# Side-chain replacements in a minibinder against a GIY-YIG protein

The target is a bacterial GIY-YIG domain-containing protein.

Target sequence: MTWLPDQTLADFATVARLAGVTLATDDIRIEALPAPHAPPTRLPAGTMAVYVFTHGSDVLKVGKVGSKSQARYTSQHYNPGSAQSTLAASMIADAERIGLGEADQAEIGSWIRTNVDRVNILLPVRLGVPVLTLLEGFLQCRLRPRYEGFKSQRG

Starting binder sequence: FEFLDEVSRRVSAIEDPRLRRDARMALVNLAALLVFQATPGKGEGLRRAAEIVRRYGAPLSAQVQEDLVELTARNLSRDFGVPQEDFRRAMQ

Modelled complex:
């Protein structure tokens, strides 16, 4: 099912308040990149992020980056060999379920741009890494992504 | 942990059961990571992180507690280089 970022982040604001953090209205920015999309070209200075990949109704992956992780934010997930734990590698491993032929696997970066929706949730670094961690954890629990999600949902 | 006890009470007061579950998981995961980071000594840090998860994860269903352990083990590995099985062993 497609998730609702604004509604989910309103719930997150409640969770953050319990941890002693009050989020201002403009602290968090949402950038929707529905398929077909271009990967983000840059993580803005002073910014960290949580991002969510979806395909149809499947939430595929929830990830986070600190302010200095440009390649992870912009490119690594579109390239299976570029880093540990990429969206591209996970999708190739899941190719039979998705129906990815060998040609699509060879061009997985192009396939992701064409078929996978992305939402970026941008935070200023002044909120601190603990808030980034809390947001990613909350989204993992709420969205239950197919890749690097919980064992219970995979089995 | 007087602060965590208060947070736990406030989470329990959340009326929406889905938000209550997700809030507890996210907050307990964060608390375990922060306690590990603040504790000198990897073994003691893991023991204290495990205590946090057992104590404050207890209101969750058994399956959700396993999900919480999995989440926390993964994050300790990514953030601090701890093999996931080391945390799982501390939970036993």

All structures and outcomes here are computed predictions, and none has been tested in the laboratory.

1. If you tried Leu19 to Val and Arg78 to Gln in the binder, what would you anticipate? A decline in predicted binding, so the starting design stays. Leu19, in the binder's second helix, rests against the target's Asp11 and Phe138, and the shorter Val no longer reaches Phe138. In the fourth helix, Gln78 gives up the salt bridge that Arg made with the target's Glu136. Either loss could contribute.

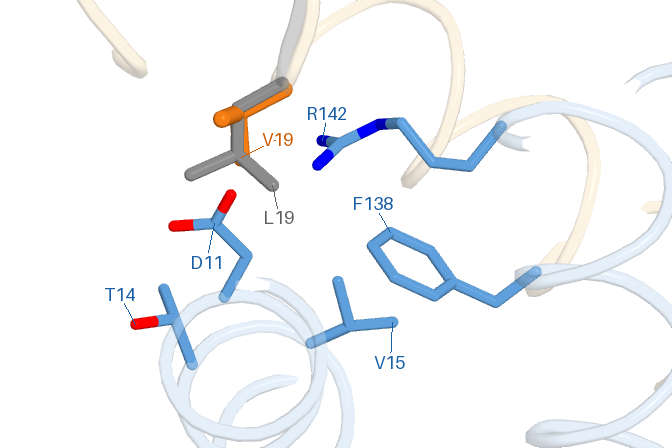
Leu19 to Val near the target's Asp11 and Phe138, with the old side chain gray, the new one orange and target residues blue. Only one of the repeated predictions is pictured each time, with dashes for its possible hydrogen bonds; a bond that most other predictions lack is treated as absent in the text.

2. Following Arg21 to Asp and Ala23 to Ile, how does the binder compare with the best design so far? It is predicted to bind worse, and neither replacement is kept. Asp21 removes a positive charge near the target's Arg144 but finds no lasting partner. Ile23 touches the target's Leu18 as well as Val15, while the binder's Arg18 leaves the target's Arg142. The bulkier Ile may be nudging the second helix out of place.

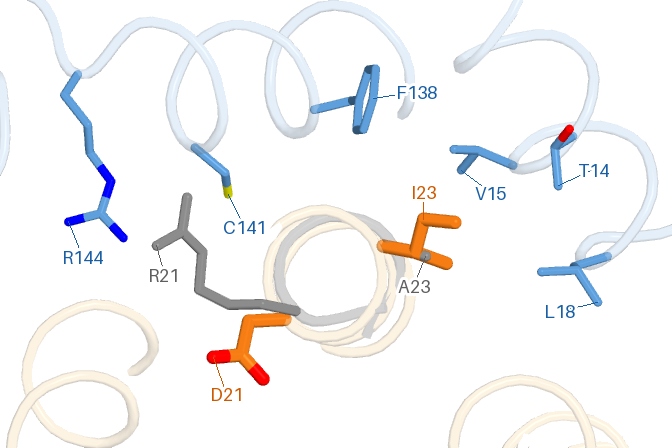
Ala23 to Ile and Arg21 to Asp, with the target's Val15, Leu18 and Arg144.

3. Leu19 to Pro and Asp79 to Ser: keep or toss? Toss; predicted binding worsens sharply. Pro19 loses the contacts with the target's Asp11 and Phe138, and proline, lacking a backbone NH, may also disturb the second helix. Ser79, in the fourth helix, forfeits the salt bridge to the target's Lys64. The two effects cannot be separated here.

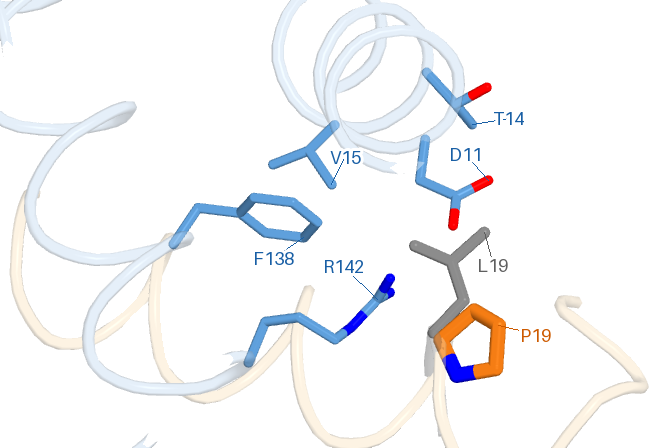
Leu19 to Pro, with the target's Asp11, Phe138 and Arg142.

4. What would you expect from Leu33 to His and Arg78 to Lys? An improvement in predicted binding, making this mutant the best design so far. His33, in the second helix, settles against the target's Thr133, which Leu only grazed. Lys78 keeps the salt bridge to the target's Glu136, adds Glu148, and avoids Arg's close approach to the positive Lys64. The binder's Asn75 also gains a hydrogen bond to the target's Gln140. Any credit belongs to the pair.

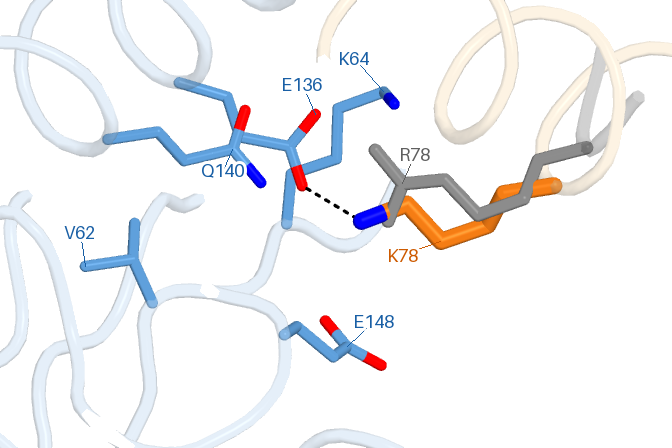
Arg78 to Lys, with the target's Lys64, Glu136 and Glu148.

5. After Ala26 to Val and Leu27 to Phe, how does the binder compare with the best design so far? It is predicted to bind far worse, so both are dropped. Val26 reaches beyond the target's Phe138 to Leu134 and Gly137, but Phe27 loses Leu's whole hydrophobic patch of Val15, Leu18, Ala19 and Leu134. The binder's Asp22, Ala23 and Leu30 shed contacts too, suggesting that the added bulk keeps the second helix from seating closely.

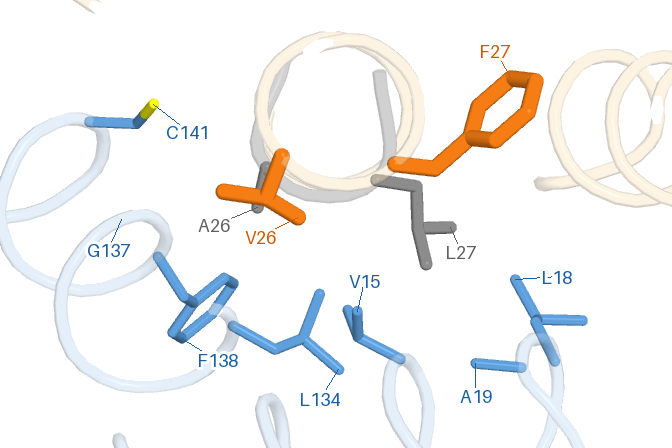
Ala26 to Val and Leu27 to Phe, with the target's Val15, Leu134 and Phe138.

6. Arg18 to Val and Leu34 to Val: worth keeping? It hardly matters; predicted binding is about the same, and the best design so far stays. In the second helix, Val18 gives up most of Arg's contact with the target's Arg142, along with the repulsion between them. Val34 falls short of the target's Pro130. These outlying contacts may be worth little, or the effects may cancel.

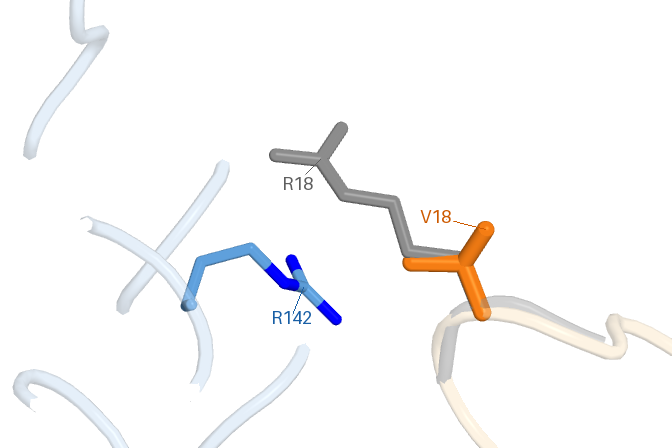
Arg18 to Val beside the target's Arg142.

7. If you tried Glu70 to His and Lys78 to Glu, what would happen? Essentially no change in predicted binding, and neither is adopted. In the fourth helix, His70 stays against the target's Phe150 and trades a hydrogen bond to the backbone of Lys151 for bonds to that of Glu148 and Gly149. Glu78 turns attraction to the target's Glu136 and Glu148 into repulsion. Perhaps His70 compensates, or the charge at 78 counts for less than it appears to.

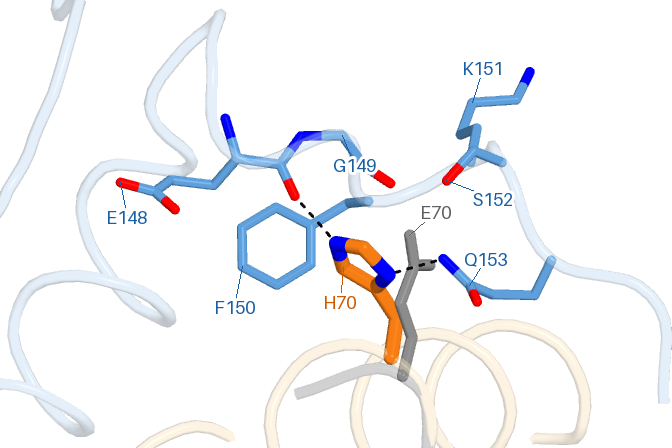
Glu70 to His, with the target's Glu148, Gly149, Phe150 and Lys151.

8. With Val7 to Leu and Leu71 to Gln, how does the binder fare? It is predicted to bind better and becomes the best design so far. Leu7, in the first helix, leans on the target's Leu18, which Val scarcely reached. Gln71, in the fourth, still lies against the target's Phe150, and its amide hydrogen bonds to Gln140 and the backbone of Gly137, as Leu's side chain could not. Either gain may outweigh the binder's Leu27 slipping off the target's Leu18 and Ala19.

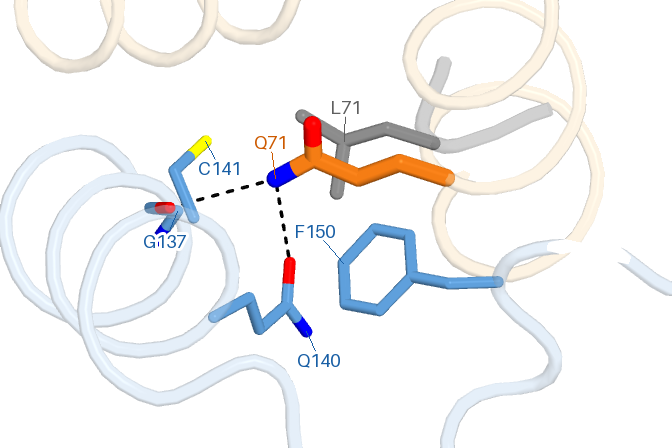
Leu71 to Gln, with the target's Gly137, Gln140 and Phe150.

9. Asp22 to Thr and Ala23 to Leu: keep or toss? Toss; predicted binding is far worse. The mutant cannot be placed reliably on the target, so its contacts are unknown. Asp22 had lain against the target's Phe138 and Cys141 and formed a salt bridge with Arg142, which Thr cannot do. Ala23 had sat against the target's Val15, where Leu may not fit, echoing the result with Ile.

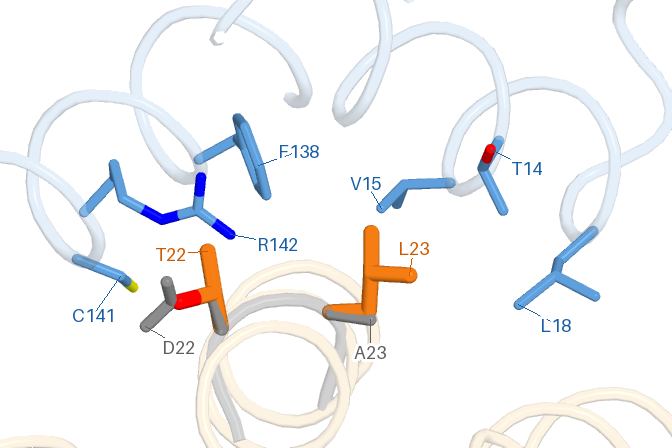
Asp22 to Thr and Ala23 to Leu, laid onto the earlier design's pose, with the target's Val15, Phe138 and Arg142.

10. What would you anticipate from Ala23 to Val and Glu66 to Gln? A steep decline in predicted binding, and both are discarded. Again no trustworthy bound arrangement emerges. Glu66, in the fourth helix, had no stable contact to lose, so suspicion falls on Val23. Every larger residue tried there has come with a decline, suggesting that the space by the target's Val15 fits little more than a methyl group.

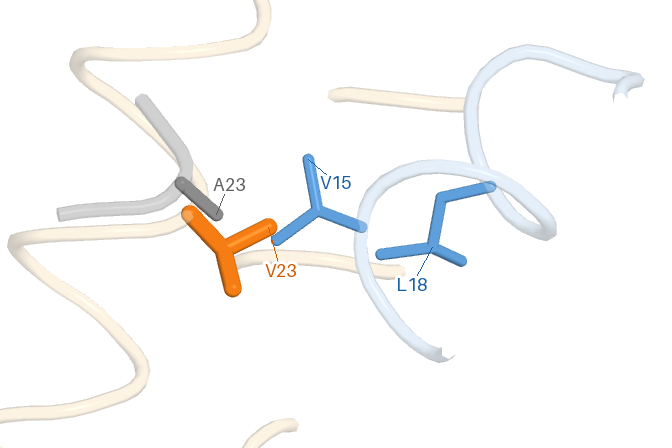
Ala23 to Val, with the target's Val15 and Leu18.

11. Following Leu30 to Tyr and Asp79 to Thr, where does the binder stand? It is predicted to bind comparably, so the best design so far is unchanged. Tyr30, in the second helix, keeps the target's Pro130 and Leu134 and exchanges Thr133 for Ala19, so a ring seems able to do Leu's job. Thr79 loses the salt bridge to the target's Lys64 but also escapes repulsion from Glu136, which may even out.

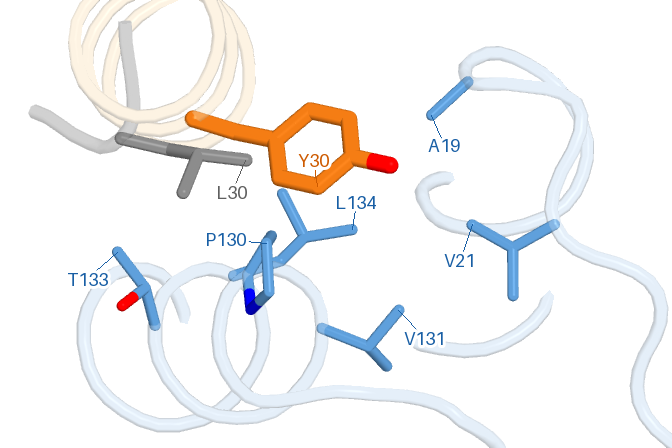
Leu30 to Tyr, with the target's Ala19, Pro130, Thr133 and Leu134.

12. Arg18 to Met and Leu30 to Ala: should they stay? No; predicted binding falls steeply. Met18 lets go of the target's Arg142, though largely losing that contact was tolerated with Val. Ala30 retains only the target's Leu134, leaving Pro130 and Thr133. Since Leu and Tyr both serve at 30, the missing hydrophobic bulk is the likelier cause.

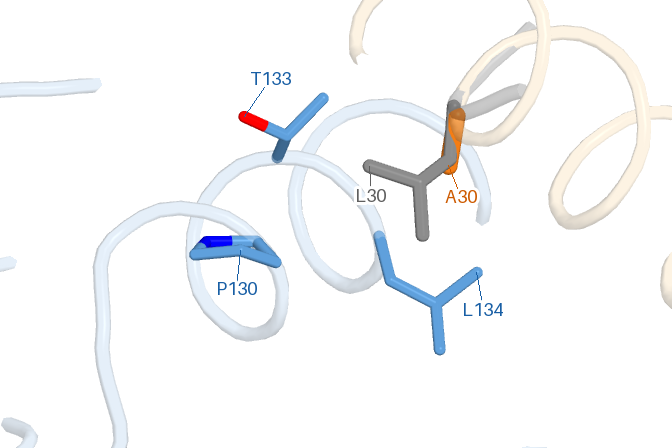
Leu30 to Ala, with the target's Pro130, Thr133 and Leu134.

13. If you tried His33 to Leu and Lys78 to Arg, what would you expect? Essentially no change in predicted binding, and His33 and Lys78 remain. Leu33 only brushes the target's Thr133. Arg78 pairs with the target's Glu148 instead of Glu136 and comes near the positive Lys61. This undoes mutant 4 without an evident cost, so that pair's advantage may be modest or depend on the rest of the binder.

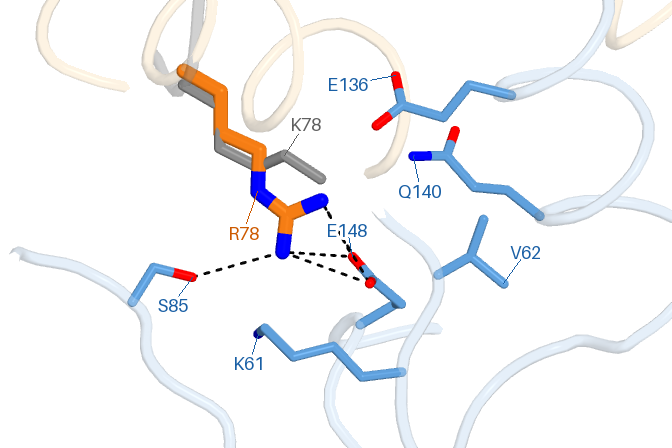
Lys78 to Arg, with the target's Lys61, Glu136 and Glu148.

14. After Ala26 to Lys and Arg74 to Tyr, how does the binder compare with the best design so far? It is predicted to bind far worse, and both are rejected. The prediction leaves its position on the target uncertain. Ala26 had sat against the target's Phe138, probably a poor place for a long, charged Lys. Arg74, in the fourth helix, had hydrogen bonded to the backbone of the target's Tyr147 and Glu148, which Tyr is unlikely to reproduce. Either could be responsible.

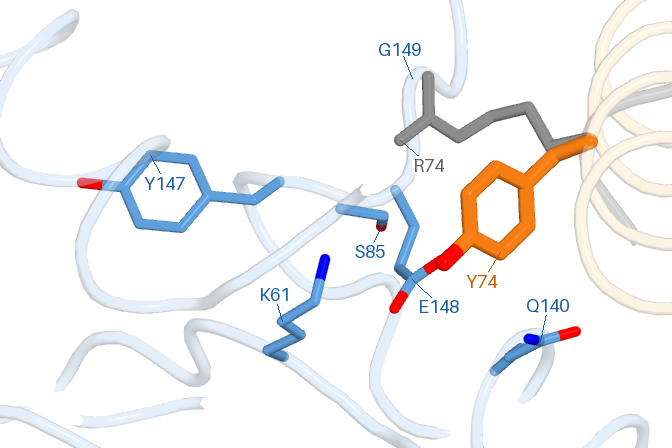
Arg74 to Tyr, laid onto the earlier design's pose, with the target's Tyr147 and Glu148.

15. Arg18 to Gln and Leu27 to Ser: keep or toss? Either would do; predicted binding holds steady, and the mutant is not carried forward. Gln18 just skims the target's Arg142. Ser27 loses the target's Val15 and most of its contact with Leu134, while the binder's Phe3 and Arg10 gain contacts with the target's Ala19 and Leu18, respectively. The first helix may compensate, and position 27 seems to accept shrinking more readily than growing.

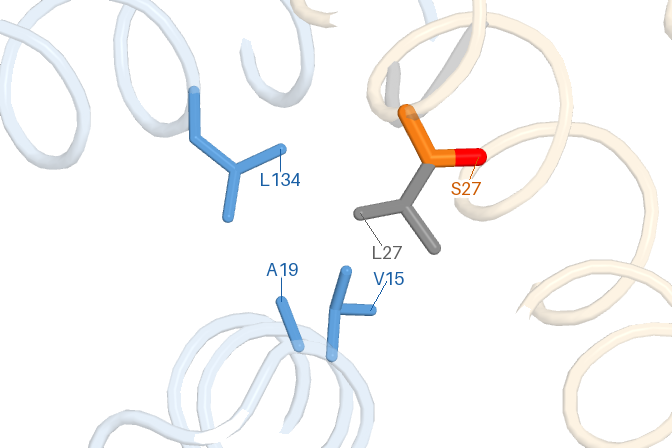
Leu27 to Ser, with the target's Val15, Ala19 and Leu134.

16. What would you anticipate from Leu19 to Met and Asn75 to Phe? Little change in predicted binding, so neither is taken up. Met19 keeps the target's Asp11 and Phe138 and adds Thr14 and Val15, supplying the reach that Val and Pro lacked. Phe75 spreads over the target's Thr133, Glu136, Gly137 and Gln140, but the hydrogen bonds from the binder's Asn75 and Gln71 to Gln140 disappear. The extra packing may merely offset them.

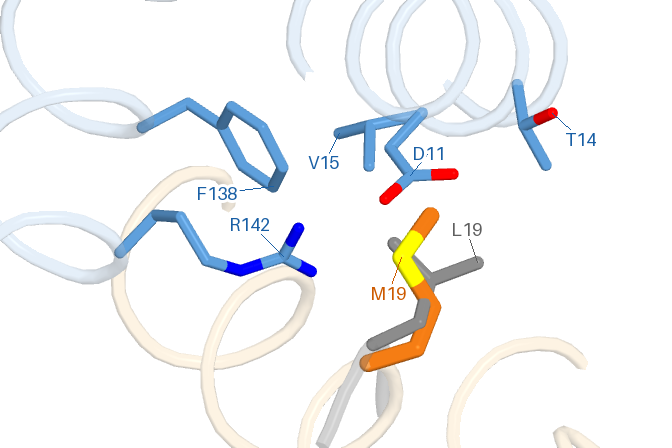
Leu19 to Met, with the target's Asp11, Thr14, Val15 and Phe138.

17. Following Asp22 to Val and Met25 to Phe, how does the binder fare? It is predicted to bind comparably, and the best design so far stands. Val22 still meets the target's Phe138, Cys141 and Arg142, without the salt bridge. Phe25, a turn along the helix, adds the target's Gly137 and Phe150 to Cys141, while the binder's Leu19 leaves Phe138. The salt bridge looks dispensable here, which points toward Leu23 as the trouble in mutant 9.

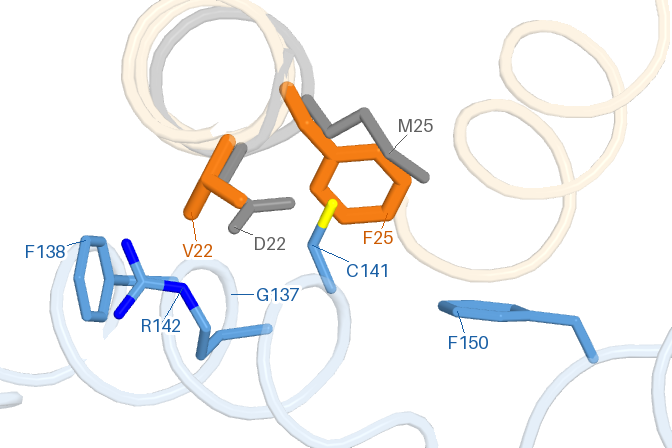
Asp22 to Val and Met25 to Phe, with the target's Phe138, Cys141, Arg142 and Phe150.

18. Leu4 to Asn and Val11 to Ile: keep or toss? Keep; predicted binding improves. Position 4, in a loop, has no lasting target contact before or after, and Ile11, in the first helix, grazes the target's Leu18 just as Val did. These contacts do not explain the gain. The effect may be indirect: the binder's Phe1 now meets the target's Ala19 and its Leu27 regains the target's Leu18 and Ala19, although its Ala23 leaves Val15.

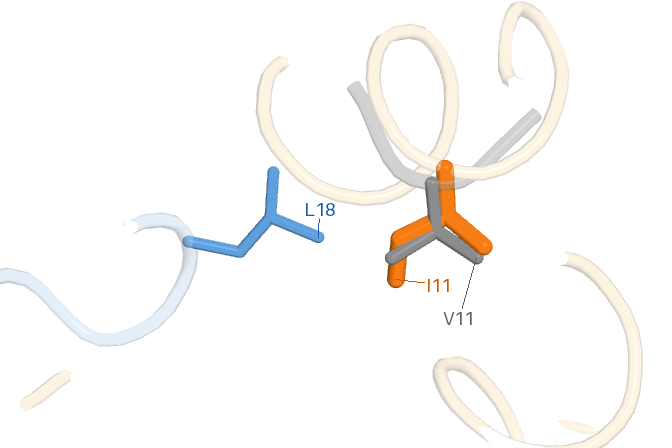
Val11 to Ile beside the target's Leu18.

Mutant 18 is the best design overall, with a confidently modelled interface and far better predicted binding than the start. It carries Leu4 to Asn, Val7 to Leu, Val11 to Ile, Leu33 to His, Leu71 to Gln and Arg78 to Lys.

Final binder sequence: FEFNDELSRRISAIEDPRLRRDARMALVNLAAHLVFQATPGKGEGLRRAAEIVRRYGAPLSAQVQEDLVEQTARNLSKDFGVPQEDFRRAMQ

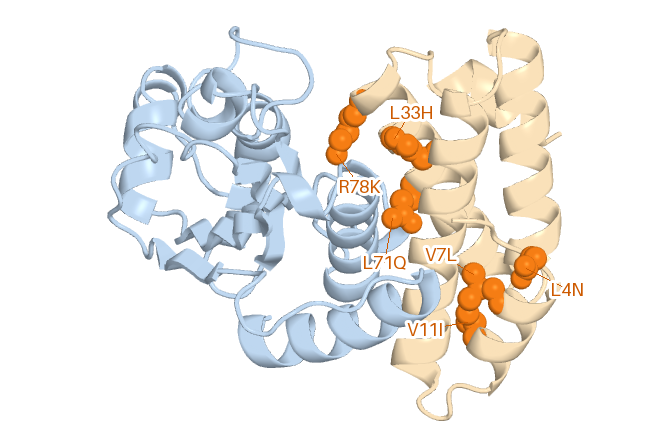
The whole final complex, with the target pale blue, the binder pale orange and side chains that differ from the start as orange spheres.

What does this target want from a binder? The predictions favor a second helix that sits close against the target's Val15, Leu134 and Phe138. That means Ala at binder positions 23 and 26, a long hydrophobic residue such as Leu or Met at 19, and a large one such as Leu or Tyr at 30. Leu at 7 and 27 covers the patch around the target's Leu18, though 27 can shrink.

Along the fourth helix, the predictions favor polar partners: Gln71 and Asn75 for the target's Gln140, and Arg74 for the backbone at Glu148. The salt bridges from binder positions 22, 78 and 79 appear negotiable, as does the residue at 18. The things to avoid are added bulk at 23 or 26, Phe at 27, Val or Pro at 19, Ala at 30 and possibly Tyr at 74. Since every mutant carries two replacements, these preferences remain inferences.